# Side-chain swaps in a nanobody against a Streptomyces response regulator receiver domain

The target is a response regulator receiver domain protein from Streptomyces.

Target sequence: MHDVLLVEDDDVIRTATSLGLADHGYRVTAAADGLEGLRLFRESAPDIALLDVMLPGLDGVSLAGRIRAESGVPVLLMSARSDPVDVVLGLEAGADDYVTKPYDVGVLVARVRALC

Starting nanobody, numbered sequentially along the chain: QVQLVESGGGSVQAGGSLRLSCVASGDISSFNDVGWFRQAPGKEREGVAALIIVADYEYYADSVKGRFTVSLDNAKNTVYLQMNSLKPEDTALYYCAALKRPVYVLLKPEDYDYWGQGTQVTVSA

This is the structural model for those sequences.
Amino acid sequence: MHDVLLVEDDDVIRTATSLGLADHGYRVTAAADGLEGLRLFRESAPDIALLDVMLPGLDGVSLAGRIRAESGVPVLLMSARSDPVDVVLGLEAGADDYVTKPYDVGVLVARVRALC
Amino acid sequence: QVQLVESGGGSVQAGGSLRLSCVASGDISSFNDVGWFRQAPGKEREGVAALIIVADYEYYADSVKGRFTVSLDNAKNTVYLQMNSLKPEDTALYYCAALKRPVYVLLKPEDYDYWGQGTQVTVSA
């Protein structure tokens, strides 16, 4: 079984994504903001991190950088729209892949599987 | 420290109904998930239904869909399992279990932190 960390501040998106991943056999630890995400990353030692770019407080690009500083765990960023600047900043911070919202949960699962 | 106490088990004839209760000693709204599990003689413990409290979401094993309903009464600190159209195959010891961590799993017993002692349900033909 693979453990997923999901950091997403929208309650509806966080719940739907978490349940969709769980339905495909993942154990999902979910956080509503970047600081909680960092704490749970350290506590749960996930196999992959899925980070919304736009988080209040500690943003997803910054969180990716902090995770990369501590670990080689795959990081996938989730953004509301493709933006070359956001993609470049995310990859430079240490993200391994990037997906555009809204996303199909099945597509997200496929990307998670590829990175794990 | 969390304690869970099940009640409402008993003997019924096939086609009958029972309602199980799971009363928590702490604030039940603080849990991420309360699940119902069952173990029949000679079988492994299996998941039956879960209430993902933080999401107000109900999940059911295929074998009970349409017959069982899980619900929450916050004021009584209680999760219910309404079991309708009972079959002899539903005979088992039924447990409630709770998960406080912000973890989403679907009826995987190894992830639940707290367990009740169980209540027996017996369904006769």

All structures and binding outcomes here are computed predictions, and none has been measured experimentally.

## Trial 1: Tyr104Arg/Val105Ala

The CDR3 swaps Tyr104Arg/Val105Ala rank far lower than the starting design, which remains the incumbent. The binder's Tyr104 lies against the target's Ser18, Leu19 and Ala30 and forms a backbone hydrogen bond with its Val28, while binder Val105 touches target Arg27. The variant has no reliable placement, perhaps because a flexible, charged arginine is a poor substitute for a ring on this largely nonpolar patch.

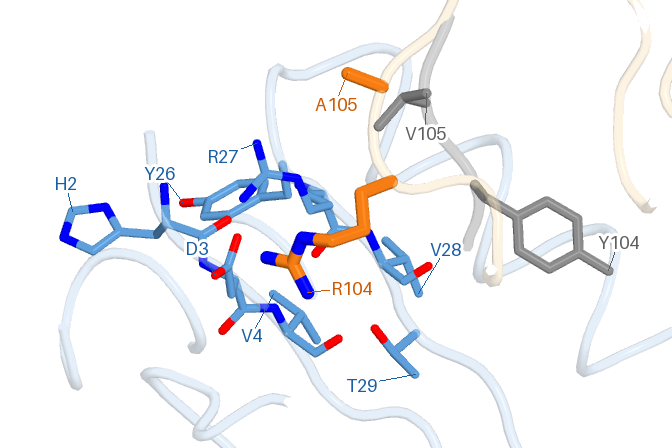
Tyr104Arg/Val105Ala overlaid on the earlier pose near target Tyr26, Arg27 and Val28, with old side chains gray, new ones orange and target residues blue. Only one of the repeated predictions is pictured each time, with dashes for its possible hydrogen bonds; the text goes by what most predictions agree on, which may be fewer bonds.

## Trial 2: Asn32His/Leu99Pro

Asn32His/Leu99Pro is predicted to be severely damaging. Neither Asn32 in CDR1 nor Leu99 in CDR3 steadily touches the target, so contacts do not explain why the complex becomes uncertain. Proline restricts the backbone and might distort the base of CDR3.

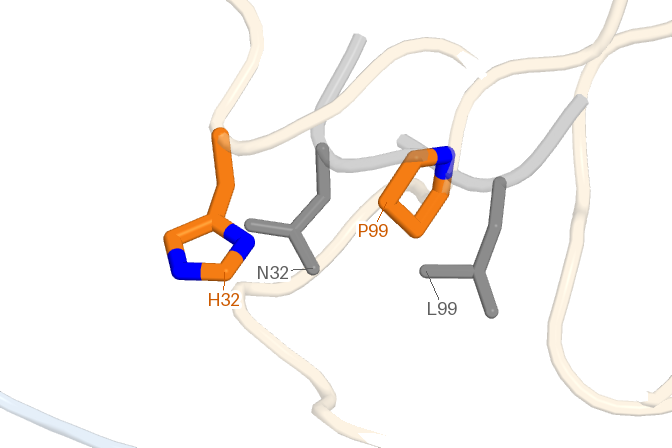
Asn32His/Leu99Pro, with no target residue near enough to draw.

## Trial 3: Tyr57His/Asp111Ser

With Tyr57His/Asp111Ser, the modelled interaction gets much weaker. In the incumbent, Tyr57 of CDR2 rests on the target's Leu19, and Asp111 of CDR3 forms a salt bridge with the target's Arg27. Histidine offers less nonpolar surface and serine has no charge, so either swap could account for the loss of a dependable pose.

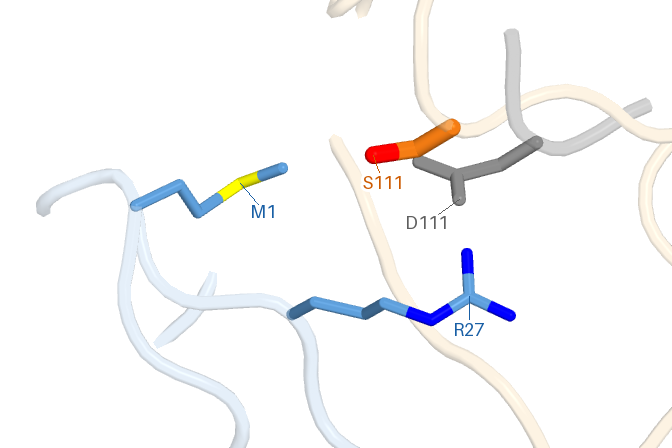
Asp111Ser beside target Met1 and Arg27.

## Trial 4: Val103Tyr/Leu106Asp

Val103Tyr/Leu106Asp ranks far below the incumbent and yields no trustworthy complex. In the binder's CDR3, Val103 meets the target's Arg27, and Leu106 meets its Ala22 and Asp23. The new aspartate may be repelled by that target aspartate, or tyrosine may be too bulky beside the target's strand.

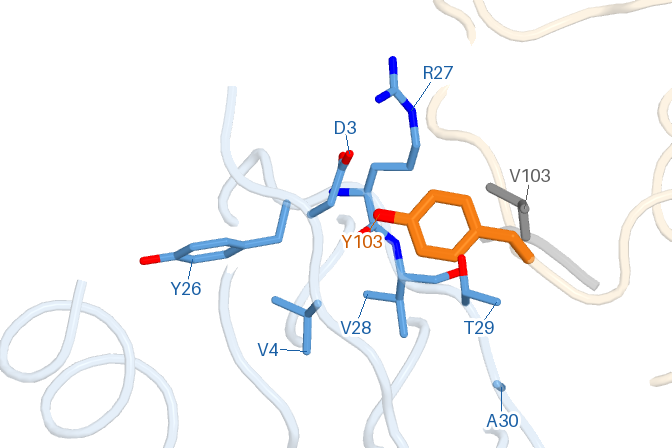
Val103Tyr overlaid on the earlier pose, near target Arg27, Val28 and Thr29.

## Trial 5: Val105Pro/Leu106Ala

Val105Pro/Leu106Ala is predicted to be advantageous and becomes the incumbent. The pose shifts: binder residue 105 leaves the target's Arg27 for its helical Ala22, and Ala106 keeps no steady contact. Binder Ile52 gains target Thr15, binder Pro102 settles against target Ala30, and binder Tyr104 exchanges that alanine for target Val28. Proline may stiffen CDR3 while the shorter alanine lets it reseat, although their contributions cannot be separated.

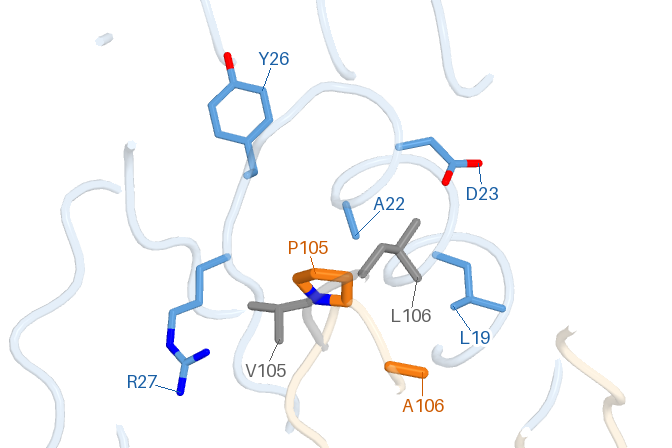
Val105Pro/Leu106Ala near target Leu19, Ala22, Asp23 and Arg27.

## Trial 6: Ile52Thr/Pro102Phe

The modelled interaction weakens with Ile52Thr/Pro102Phe. In CDR2, Ile52 covers the target's Thr15 and Leu19, but the smaller, more polar threonine holds neither. In CDR3, Phe102 preserves proline's packing and backbone hydrogen bond with target Ala30 and also reaches target Arg14. That addition apparently fails to offset the lost helix contacts, or the lost rigidity of proline.

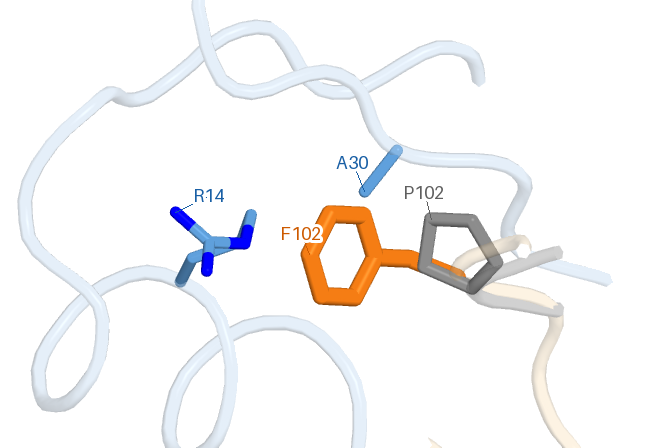
Pro102Phe beside target Arg14 and Ala30.

## Trial 7: Ile52Tyr/Tyr57Asp

Ile52Tyr/Tyr57Asp ranks much lower, with no well-defined pose. Both original CDR2 residues lie on the target's Thr15 and Leu19. Aspartate would put a charge against the leucine, and the hydroxyl of binder Tyr52 might lack room or a partner.

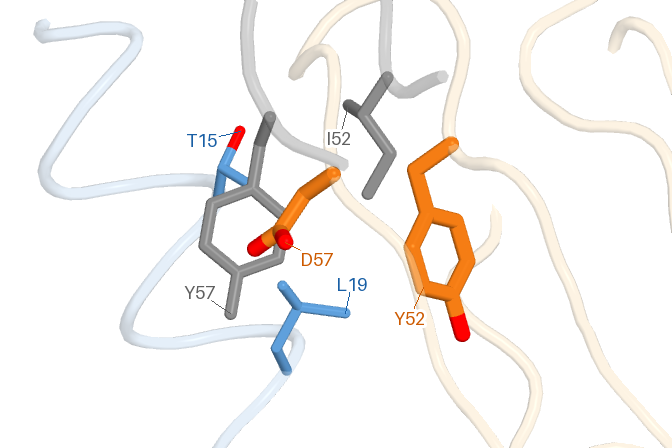
Ile52Tyr/Tyr57Asp with target Thr15 and Leu19.

## Trial 8: Tyr59Leu/Val103Thr

The prediction for Tyr59Leu/Val103Thr is heavy damage, and the binder's position becomes uncertain. Tyr59 in CDR2 leans on the target's Leu19, whereas binder Val103 only grazes the target strand from Arg27 to Thr29. Because threonine resembles valine in shape, losing the ring at 59 seems the likelier cause, though added polarity at 103 could also matter.

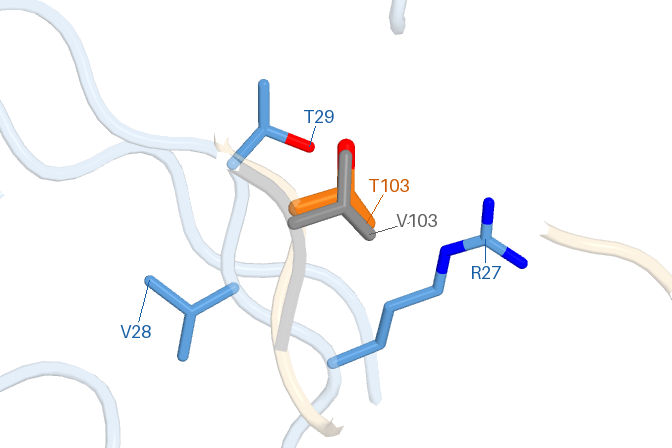
Val103Thr alongside target Arg27, Val28 and Thr29.

## Trial 9: Ala55Tyr/Tyr104Ser

Ala55Tyr/Tyr104Ser makes the modelled interaction far weaker and leaves no credible pose. Ala55 in CDR2 sits against the target's Thr15, where tyrosine may not fit. Serine at binder position 104 could still make the backbone hydrogen bond, but is probably too short to bridge the target's Ser18, Leu19 and Val28.

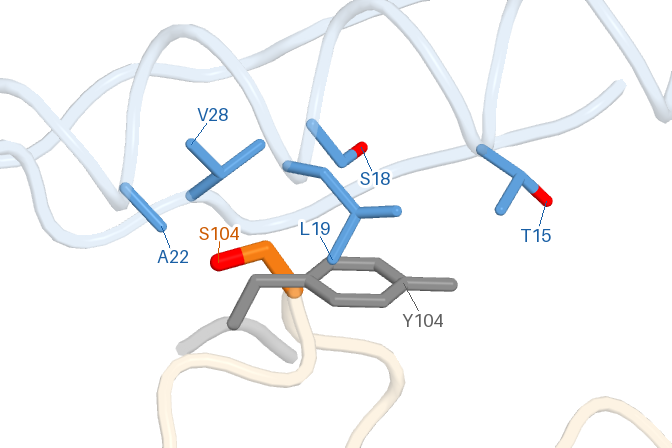
Tyr104Ser near target Ser18, Leu19 and Val28.

## Trial 10: Val54Tyr/Pro102Leu

Val54Tyr/Pro102Leu ranks lower than the incumbent. In CDR2, Tyr54 retains valine's contact with the target's Asp11, reaches its Arg14 and hydrogen-bonds to its Thr15. Binder Leu102 keeps the interactions with target Ala30 and also touches that Arg14. However, binder Ile52 loses target Thr15 and Leu19, and binder Arg101 approaches the similarly charged target Arg27. As in trial 6, new contacts do not appear to compensate for detaching residue 52 or replacing the proline.

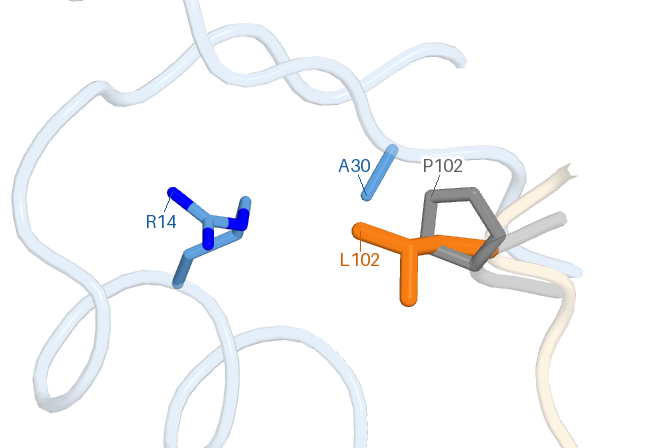
Pro102Leu next to target Arg14 and Ala30.

## Trial 11: Tyr59Asp/Tyr104His

Tyr59Asp/Tyr104His is predicted to be highly damaging, with no reliable binding mode. Both binder tyrosines touch the target's Leu19, one from CDR2 and one from CDR3. A carboxylate and a smaller, polar ring would probably cover that leucine poorly.

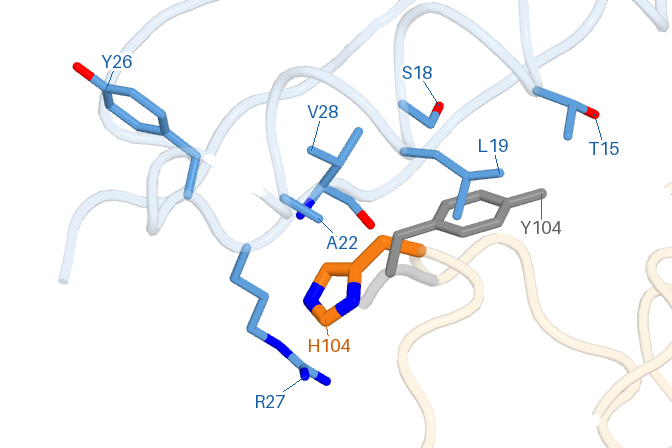
Tyr104His overlaid on the earlier pose, near target Ser18, Leu19 and Val28.

## Trial 12: Ile52Ser/Pro105Gln

Under Ile52Ser/Pro105Gln the modelled interaction weakens sharply, and no clear pose emerges. Binder Ile52 contacts the target's Thr15 and Leu19, and binder Pro105 its Ala22. Both swaps thus turn nonpolar contacts on the helix polar, and glutamine may also loosen CDR3.

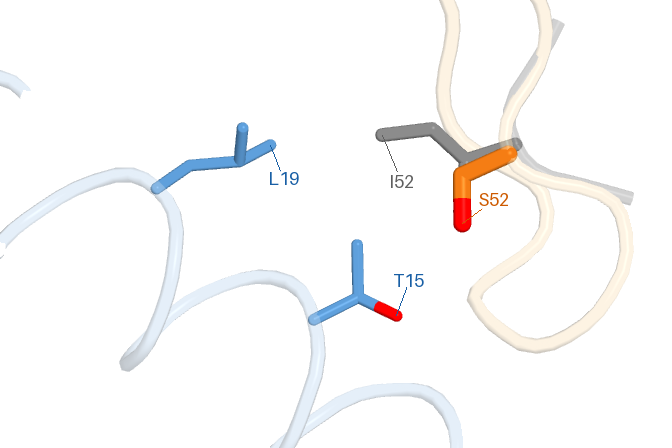
Ile52Ser overlaid on the earlier pose, beside target Thr15 and Leu19.

## Trial 13: Pro102Val/Tyr104Leu

Pro102Val/Tyr104Leu falls far down the ranking and cannot be placed with confidence. The binder's Pro102 and Tyr104 hydrogen-bond through their backbones to the target's Ala30 and Val28, respectively. Both replacements are nonpolar, which suggests that hydrophobicity is not enough: the flat ring at 104, the constrained backbone at 102, or both may be needed.

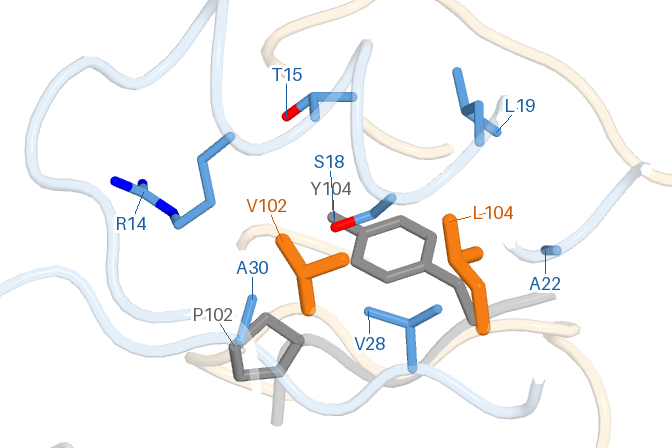
Pro102Val/Tyr104Leu with target Ser18, Leu19, Val28 and Ala30.

## Trial 14: Ile52Phe/Val54Asn

With Ile52Phe/Val54Asn the modelled interaction gets stronger, and this variant takes over as incumbent. Binder Phe52 keeps isoleucine's contacts with the target's Thr15 and Leu19, while binder Asn54 only brushes target Asp11, on which valine rested. Binder Ala55 gains target Asp11 and Val12, and binder Tyr57 gains target Ala16, suggesting that CDR2 sits more snugly along the helix. Neither swap is tested alone, but since a ring fits at 52, size alone is unlikely to explain trial 7.

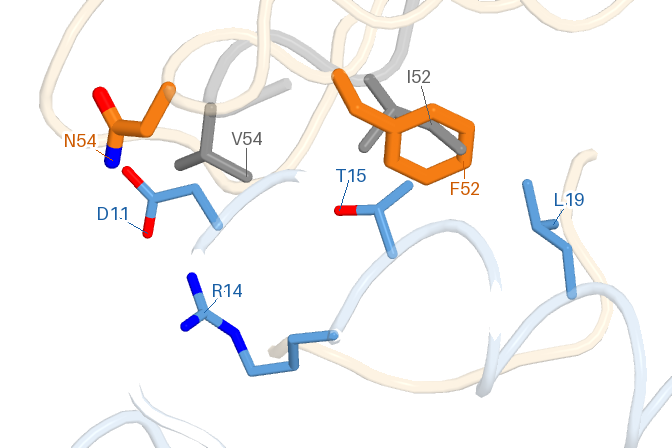
Ile52Phe/Val54Asn near target Asp11, Arg14, Thr15 and Leu19.

## Trial 15: Ala55Leu/Asp111Gly

Ala55Leu/Asp111Gly ranks far lower, and its docking is uncertain. Binder Ala55 now nestles against the target's Asp11 and Val12, where leucine may crowd the helix. Glycine at binder position 111 removes the charge that pairs with target Arg27. Either could be responsible.

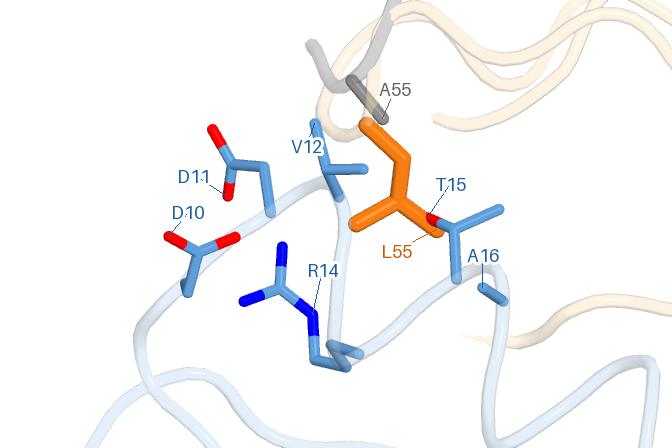
Ala55Leu overlaid on the earlier pose, near target Asp11, Val12 and Thr15.

## Trial 16: Tyr57Phe/Tyr104Glu

Severe damage is predicted for Tyr57Phe/Tyr104Glu, which has no convincing pose. Phenylalanine keeps the ring that binder Tyr57 lays on the target's Thr15, Ala16 and Leu19. Glutamate at binder position 104 is the more drastic swap and the likelier cause, since it puts a charge where tyrosine meets target Ser18, Leu19 and Val28.

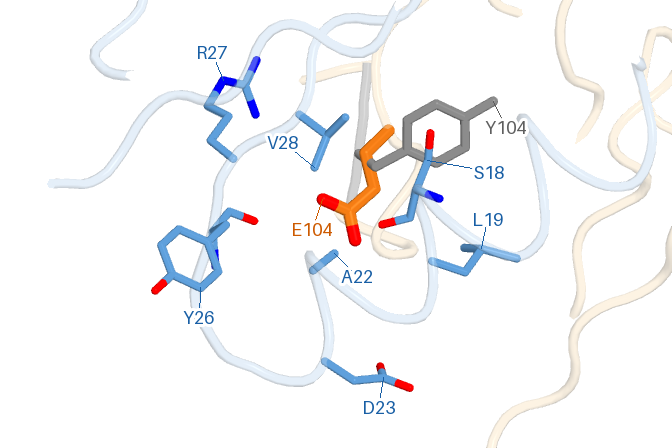
Tyr104Glu overlaid on the earlier pose, near target Ser18, Leu19 and Val28.

## The resulting design

The best design is that of trial 14, carrying Ile52Phe/Val54Asn/Val105Pro/Leu106Ala. It ranks far higher than the start, and its interface is predicted with confidence.

Final sequence: QVQLVESGGGSVQAGGSLRLSCVASGDISSFNDVGWFRQAPGKEREGVAALFINADYEYYADSVKGRFTVSLDNAKNTVYLQMNSLKPEDTALYYCAALKRPVYPALKPEDYDYWGQGTQVTVSA

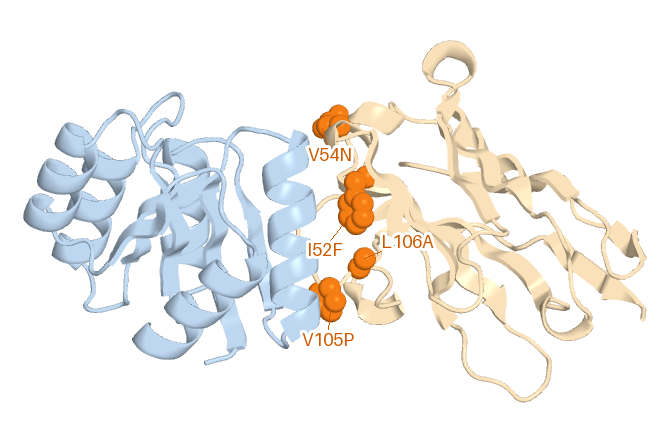
The final complex, with the target pale blue, the binder pale orange and side chains that differ from the start as orange spheres.

## What this target wants from a binder

The predictions favor a binder that covers the target's helix from Asp11 to Ala22 and pairs with the neighboring strand. Because all swaps come in pairs, preferences at single positions are inferences.

On the helix, the target's Leu19 gathers the aromatic rings of binder Phe52, Tyr57, Tyr59 and Tyr104. Every variant that replaces Tyr104 ranks far lower. Binder position 55 appears to need a small side chain against target Asp11 and Val12, and proline at 105, followed by alanine, suits the stretch by target Ala22.

On the strand, the favored design keeps backbone hydrogen bonds from binder Pro102 and Tyr104 to target Ala30 and Val28, with binder Val103 against target Thr29. Binder Asp111 supplies a negative charge for target Arg27, although binder Arg101 and Lys108 also lie near that arginine and are never varied.

The predictions argue against small polar or charged side chains around the target's Leu19, bulk at binder position 55, removing the charge at 111, and adding contacts with target Arg14 at the expense of packing on its Thr15 and Leu19.